Nanobody design against RelE

The target is the bacterial mRNA-degrading endonuclease RelE: MFEIRILPAAQKSLIKLSRADRRLVLAIDSAIRALAENPRPAGCKQLAGSKEPPLYRIRVGNYRIIYEVHDDVVLVSVIHVGHRKDIYRVLK

The starting binder is a nanobody, numbered sequentially along its chain: DVQLVESGGGLVQAGGSLRLSCAASGFTAEISIMYWGRQAPGKGREWVSGIFWDGSGTAYASSVKGRFTISRDNAKNTLYLQMNNLKPEDTALYYCVKTMIPPDPSSGTFRYSIYWGQGTQVTVSS

Modelled complex:
Amino acid sequence: MFEIRILPAAQKSLIKLSRADRRLVLAIDSAIRALAENPRPAGCKQLAGSKEPPLYRIRVGNYRIIYEVHDDVVLVSVIHVGHRKDIYRVLK
Amino acid sequence: DVQLVESGGGLVQAGGSLRLSCAASGFTAEISIMYWGRQAPGKGREWVSGIFWDGSGTAYASSVKGRFTISRDNAKNTLYLQMNNLKPEDTALYYCVKTMIPPDPSSGTFRYSIYWGQGTQVTVSS
Repeated sequence: MFEIRILPAAQKSLIKLSRADRRLVLAIDSAIRALAENPRPAGCKQLAGSKEPPLYRIRVGNYRIIYEVHDDVVLVSVIHVGHRKDIYRVLK
Repeated sequence: DVQLVESGGGLVQAGGSLRLSCAASGFTAEISIMYWGRQAPGKGREWVSGIFWDGSGTAYASSVKGRFTISRDNAKNTLYLQMNNLKPEDTALYYCVKTMIPPDPSSGTFRYSIYWGQGTQVTVSS
């Protein structure tokens, strides 16, 4: 199984969402934990130009979870959790 | 060092009720999420209901909404699932899951801790 780590920016987003939309956070939590078993689930997309490490995006409603996959050390790093409208600002 | 132990399963007739318990031990972070999942024989895992550590912010799968109630007792560090009006399709191994999110953002990454129980069997006869 992959180890999952959360970067500070994603942690801040999860804390903020836990106060604003707890049902959504329950769904996001479920999606993040599933990455431990399969870091490339159906519906994920690899972000363009990302190879070392590859970055992927999965969708939960109007929200996006962006993460790195480090296959060599069996690690997923969650970079960003945010609304689909904000994804391009983070990826610049 | 976190342990989750489910109990309260059993055989019950359709229309009946059961109350499942999940006893948690170990560290409890201010922001932790617990949920009940279930797995019927030959089927994939199904999310049933989730709750935040403070008892607020509950959610239910559409198949159980109105019949199941999730709750917790902070003094006993125990998660509950009250299941009413049980149907044969509710037959499954029920398990609890805990995820912890530290309440203060760190300057570095943190490990997303995921803890699983072994499950308690619920069988609903027609």

All structures and outcomes here are computed predictions, with no measured affinities behind them.

What happens when the binder receives S56Q and T109W? S56 in CDR2 hydrogen-bonds to target R22, and T109 in CDR3 rests against target R5 and L7. The pair is predicted to be tolerated, and the starting design remains the parent sequence, the best so far. Q56 holds R22 through a backbone hydrogen bond, while W109 keeps threonine's neighbours. Both sites seem to have room for larger side chains.

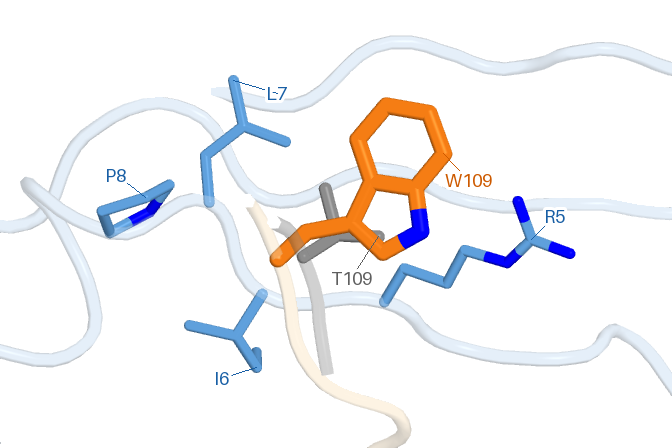
T109W beside target R5, I6, L7 and P8, with the old side chain gray, the new one orange and target residues blue. The close-ups each come from a single predicted structure, whose polar contacts are dashed; the discussion ignores those that don't recur across predictions.

How does the binder fare with F52E and T109S? F52 in CDR2 lies against target S18, R22, V25 and L26, and T109 against target R5 and L7. This variant underperforms in silico and is dropped. No reliable binding pose emerges. A charged glutamate probably suits the hydrophobic V25 and L26 poorly, although the trial cannot separate the two replacements.

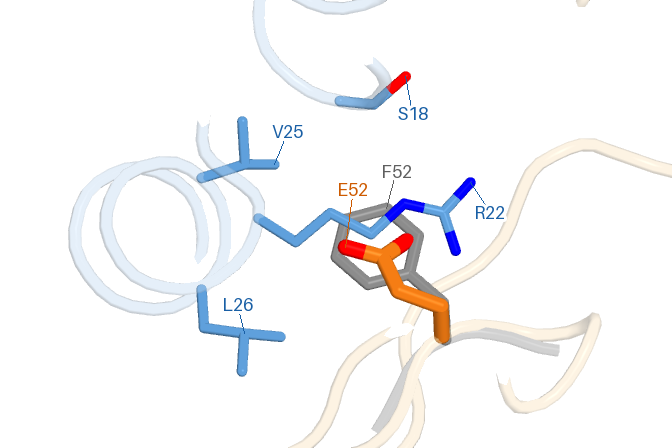
F52E, laid onto the parent's pose, with target S18, R22, V25 and L26.

What does P102Y do in CDR3, where the proline makes a backbone hydrogen bond to target Q11? It brings a large predicted gain, and the variant becomes the parent sequence. Y102 itself has no lasting contact with the target. Elsewhere, binder E30 gains a salt bridge to target R19 and packs against I15, and binder I31 reaches target L14, while binder P105 leaves target K12 and binder R111 leaves target E3. The benefit may be indirect: removing proline's constraint could let the loops settle differently.

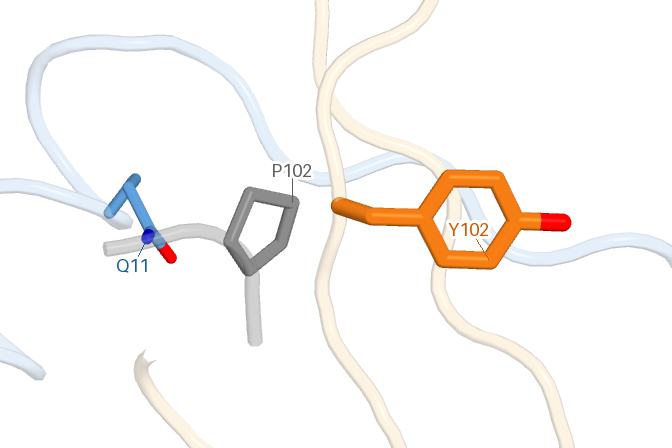
P102Y with target Q11.

Do I51R and T109V make a difference? I51 in CDR2 only grazes target L26, and T109 now lightly touches target R5, I6 and L7. Predicted affinity is essentially unchanged, so neither is kept. R51 stays at the fringe, and V109 packs against target R5 and L7, though binder S107 loses its hydrogen bond to R5. Small gains and losses may cancel here.

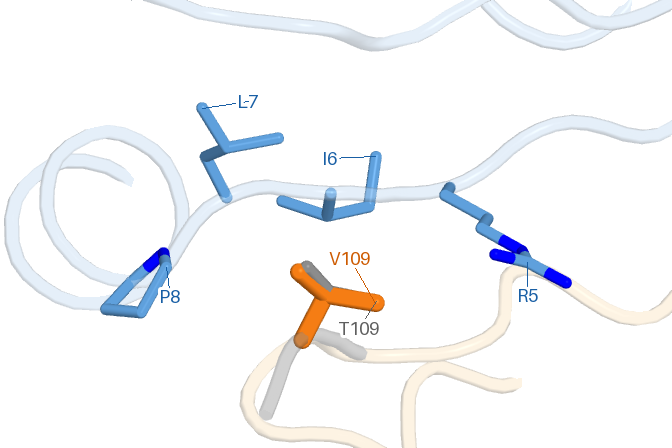
T109V with target R5, I6, L7 and P8.

What follows from Y112V in CDR3? Y112 pairs its backbone with target I4, packs against I4, I6, D29, I32 and R33, and hydrogen-bonds to both the side chain and backbone of D29. The replacement is predicted to be severely damaging and is discarded. The variant cannot be placed on the target with confidence. Valine is probably too short to span the target's strand and helix, and it has no hydroxyl for D29.

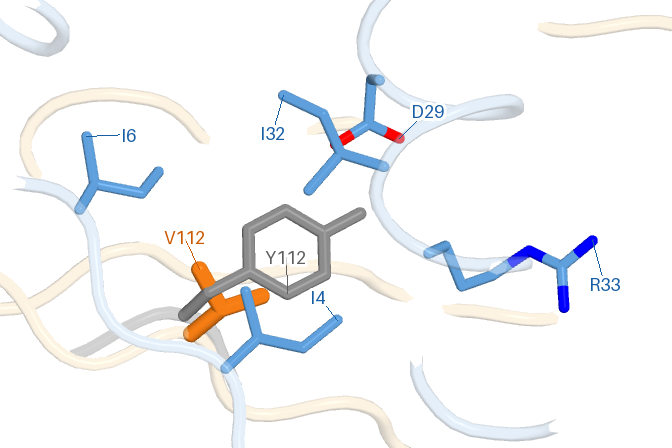
Y112V with target I4, I6, D29, I32 and R33.

How do F52A and D104W compare with the parent sequence? F52 covers target S18, R22, V25 and L26, while D104 in CDR3 forms a salt bridge with target R5. Together they are expected to reduce affinity sharply, and both are set aside. A52 merely brushes target R22 and L26. W104 packs against target E3, R5 and L75 but gives up the salt bridge. Losing the ring, the charge or both could account for the result.

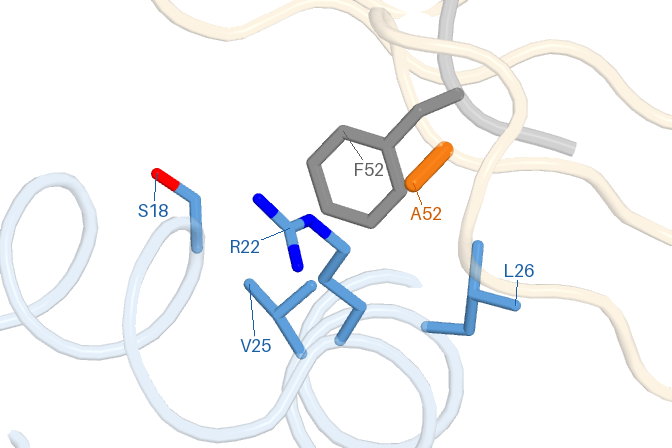
F52A with target S18, R22, V25 and L26.

What is the effect of T99R with R111W, both in CDR3? T99 hydrogen-bonds to and packs against target D29, and R111 sits near the like-charged target R5. The result is a large predicted loss, so the parent sequence stands. No dependable pose is found. On charge alone both changes look reasonable, but arginine may be too long for threonine's place beside D29. The tryptophan could also contribute.

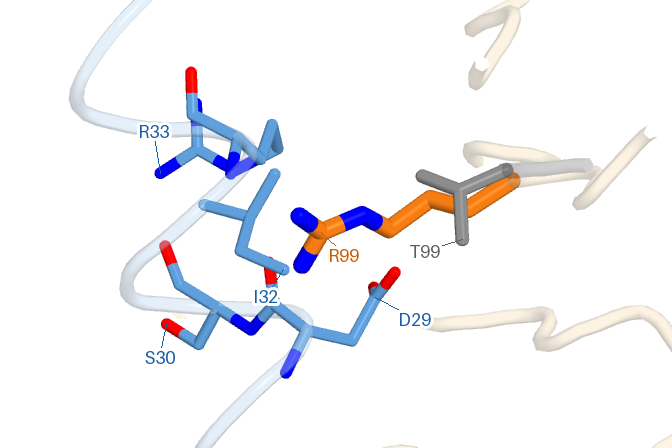
T99R, laid onto the parent's pose, with target D29, S30, I32 and R33.

What does T109W do alone, replacing a threonine that skims target R5, I6 and L7? It is expected neither to help nor to hurt and is not retained. The tryptophan packs against those residues and reaches target S77 and I79. However, binder D104 loses its salt bridge to target R5, and binder S107 its hydrogen bond. The added packing seems to be offset by the lost polar contacts.

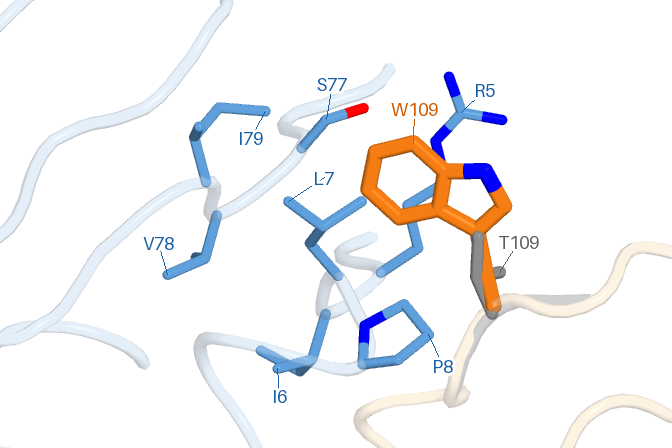
T109W with target R5, I6, L7, P8, S77, V78 and I79.

How does F110V turn out? F110 in CDR3 pairs its backbone with target I6 and lays its ring against I6, P8 and Q11. The variant underperforms badly in silico and is abandoned. V110 preserves the backbone bond and still touches target I6 and Q11, but no longer reaches P8. Backbone pairing is apparently not enough, and the flat ring against the proline probably matters.

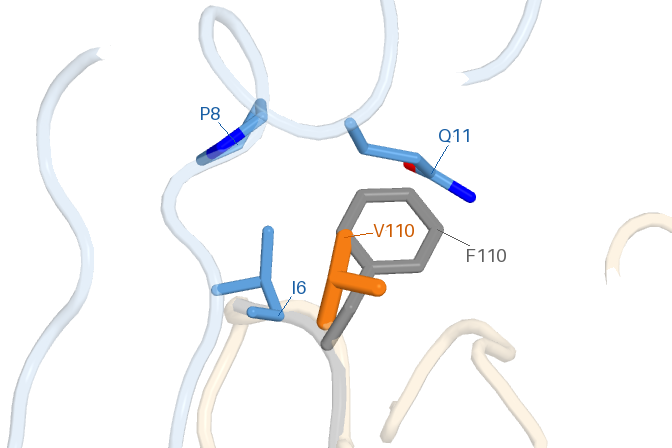
F110V with target I6, P8 and Q11.

What about M34L with F110Y? M34 in CDR1 makes no consistent target contact, while F110 meets target I6, P8 and Q11. The combination is predicted to be advantageous, and both replacements join P102Y in the parent sequence. L34 also stays off the target, and Y110 keeps phenylalanine's backbone bond and packing. The contacts do not explain the gain, and neither replacement can be credited alone.

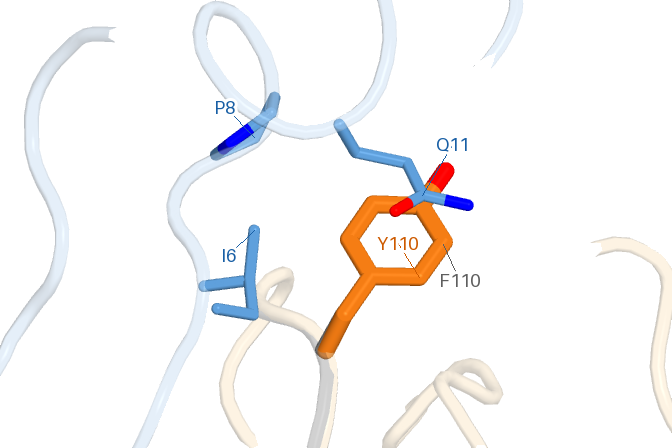
F110Y with target I6, P8 and Q11.

Where do T58A and G108P leave the binder? T58 in CDR2 has a backbone hydrogen bond to target R23, and G108 in CDR3 just touches target P8. The variant performs much like the parent sequence in silico and is not adopted. A58 only brushes target R23 and L26, P108 stays in light contact with target P8, and binder S107 lets go of target R5. These contacts appear to be peripheral.

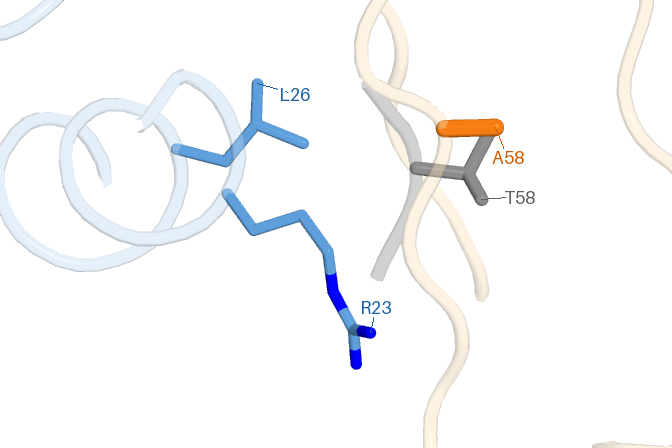
T58A with target R23 and L26.

What comes of T109D, given that T109 now hydrogen-bonds to target R5? It is expected to hurt considerably and is rejected. The binder shifts on the target, leaving D109 faintly touching target P8 with no salt bridge to R5, and binder S107 also loses its bond to R5. Since valine and tryptophan are tolerated here, the charge may be the problem, perhaps because it sits poorly near the hydrophobic target L7.

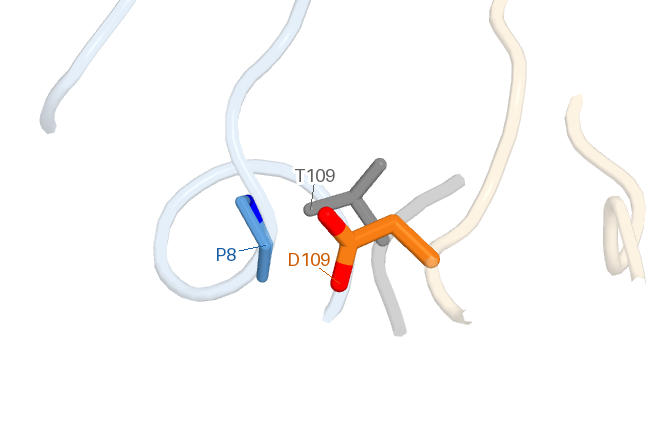
T109D with target P8, the old binder laid onto the new pose.

How does T99I affect a position that hydrogen-bonds to target D29? A steep predicted loss follows, and threonine stays. The modelled complex has no trustworthy pose. Isoleucine is branched like threonine but bulkier and without a hydroxyl, so it would probably leave the target's carboxylate facing a hydrocarbon.

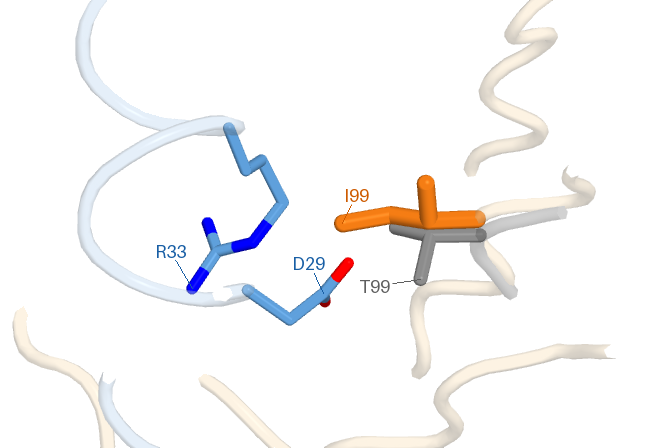
T99I, laid onto the parent's pose, with target D29 and R33.

What happens with Y35L and Y110I? Y35 in CDR1 packs against target R33, and Y110 against target I6, P8 and Q11, with a backbone bond to I6. The pair is predicted to be highly damaging and goes no further. The binder's placement becomes uncertain. Both sites lose an aromatic ring, and isoleucine may share valine's shortcoming at 110, though the contribution of Y35L is unknown.

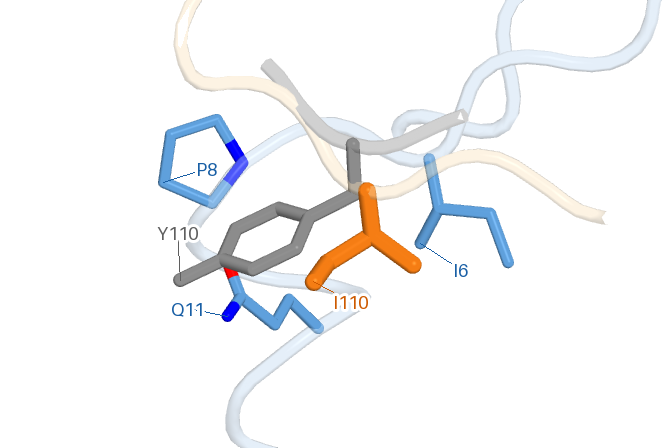
Y110I with target I6, P8 and Q11.

How do A59L and Y112I perform? A59 in CDR2 touches target L26, while Y112 bridges from target I4 and I6 to D29, I32 and R33. They are expected to reduce affinity greatly, and the parent sequence is kept. L59 adds contact with target A27, but I112 retains only packing against target I4 and I6, losing its hydrogen bonds and its reach to the helix. Given the Y112V result, position 112 is the likelier cause.

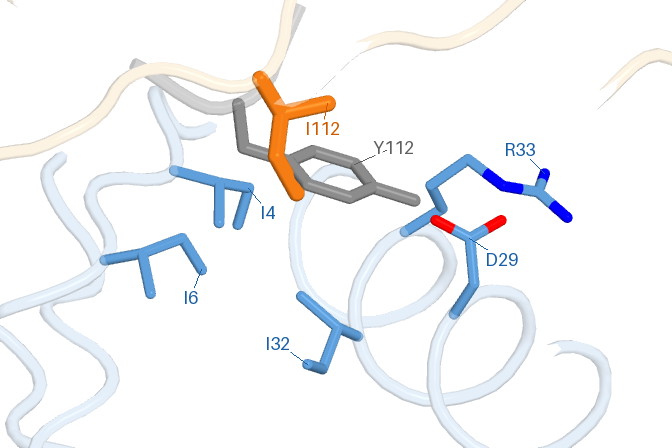
Y112I with target I4, I6, D29, I32 and R33.

What results from Y35F and Y112W? Y35 rests on target R33, and Y112 contacts target I4, I6, D29, I32 and R33. The variant underperforms in silico and is not carried forward. F35 still packs against R33. W112 keeps hydrogen bonds to target I4 and D29 and reaches L14, but loses R33 and the bond to D29's backbone, while binder I101 leaves target I6. The larger ring may fit imperfectly, although the missing hydroxyl at 35 could matter too.

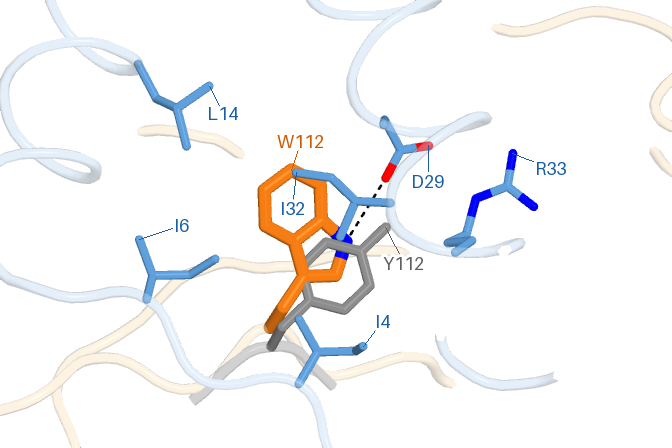
Y112W with target I4, I6, L14, D29, I32 and R33.

What does T58A do by itself, at a residue with a backbone hydrogen bond to target R23? It is predicted to be tolerated, without a gain, so the parent sequence is unchanged. A58 makes the same bond this time, which suggests that the threonine side chain adds little.

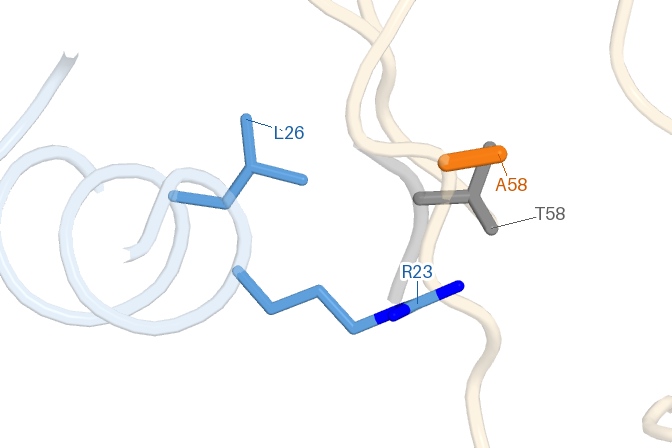
T58A with target R23 and L26.

What is the outcome of S107N with Y110S? S107 in CDR3 hydrogen-bonds to target R5, and Y110 covers target I6, P8 and Q11. The pair is expected to hurt and is left behind. N107 only grazes R5. S110 keeps the backbone bond to target I6 and gains a hydrogen bond to Q11, but the ring's packing is gone. The new bond may compensate in part, though the effects of the two replacements cannot be separated.

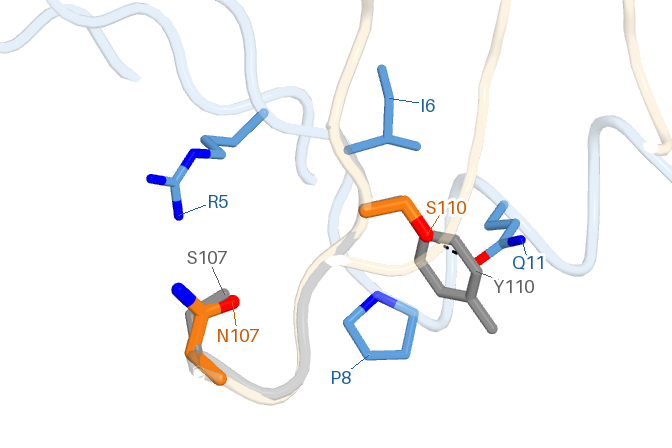
Y110S and S107N with target R5, I6, P8 and Q11.

How does the binder respond to T99A, at the threonine that hydrogen-bonds to target D29? The replacement is predicted to be very damaging and is discarded. A99 makes only faint contact with D29. Because both the smaller alanine and the larger isoleucine fare badly, the hydroxyl is probably what this site needs.

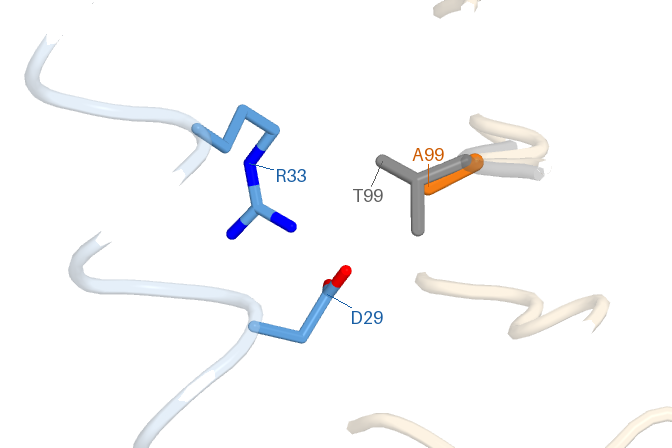
T99A with target D29 and R33.

The best design carries M34L, P102Y and F110Y. It far outperforms the starting binder in silico and has a confidently predicted interface.

Its sequence is: DVQLVESGGGLVQAGGSLRLSCAASGFTAEISILYWGRQAPGKGREWVSGIFWDGSGTAYASSVKGRFTISRDNAKNTLYLQMNNLKPEDTALYYCVKTMIYPDPSSGTYRYSIYWGQGTQVTVSS

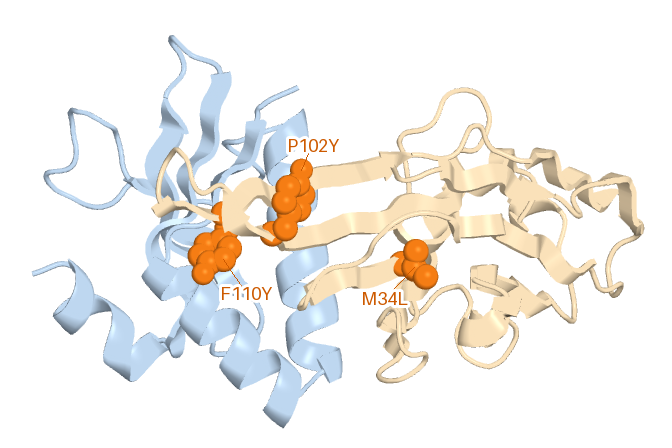
The whole final complex, with the target pale blue, the binder pale orange and side chains that differ from the start as orange spheres.

The predictions favor a binder whose CDR3 pairs its backbone with target I4 and I6 while gripping the neighbouring helix. Tyrosine suits binder position 112, reaching across to hydrogen-bond with target D29, and T99 offers D29 another hydroxyl. Position 110 does best with an aromatic ring over target I6, P8 and Q11. Tyrosine is preferred to proline at 102, apparently for indirect reasons.

With less certainty, because they changed only alongside other residues, the predictions also favor F52 against target V25 and L26, Y35 against target R33, and D104 beside target R5. Binder E30, D54 and R45 form modelled salt bridges with target R19, R22 and E37 respectively, but were never varied.

Binder positions 51, 56, 58 and 108 accept the replacements tried, and 109 accepts valine or tryptophan, all without predicted benefit. The changes to avoid are aliphatic side chains in place of the rings at 110 and 112, loss of the hydroxyl at 99, and aspartate at 109.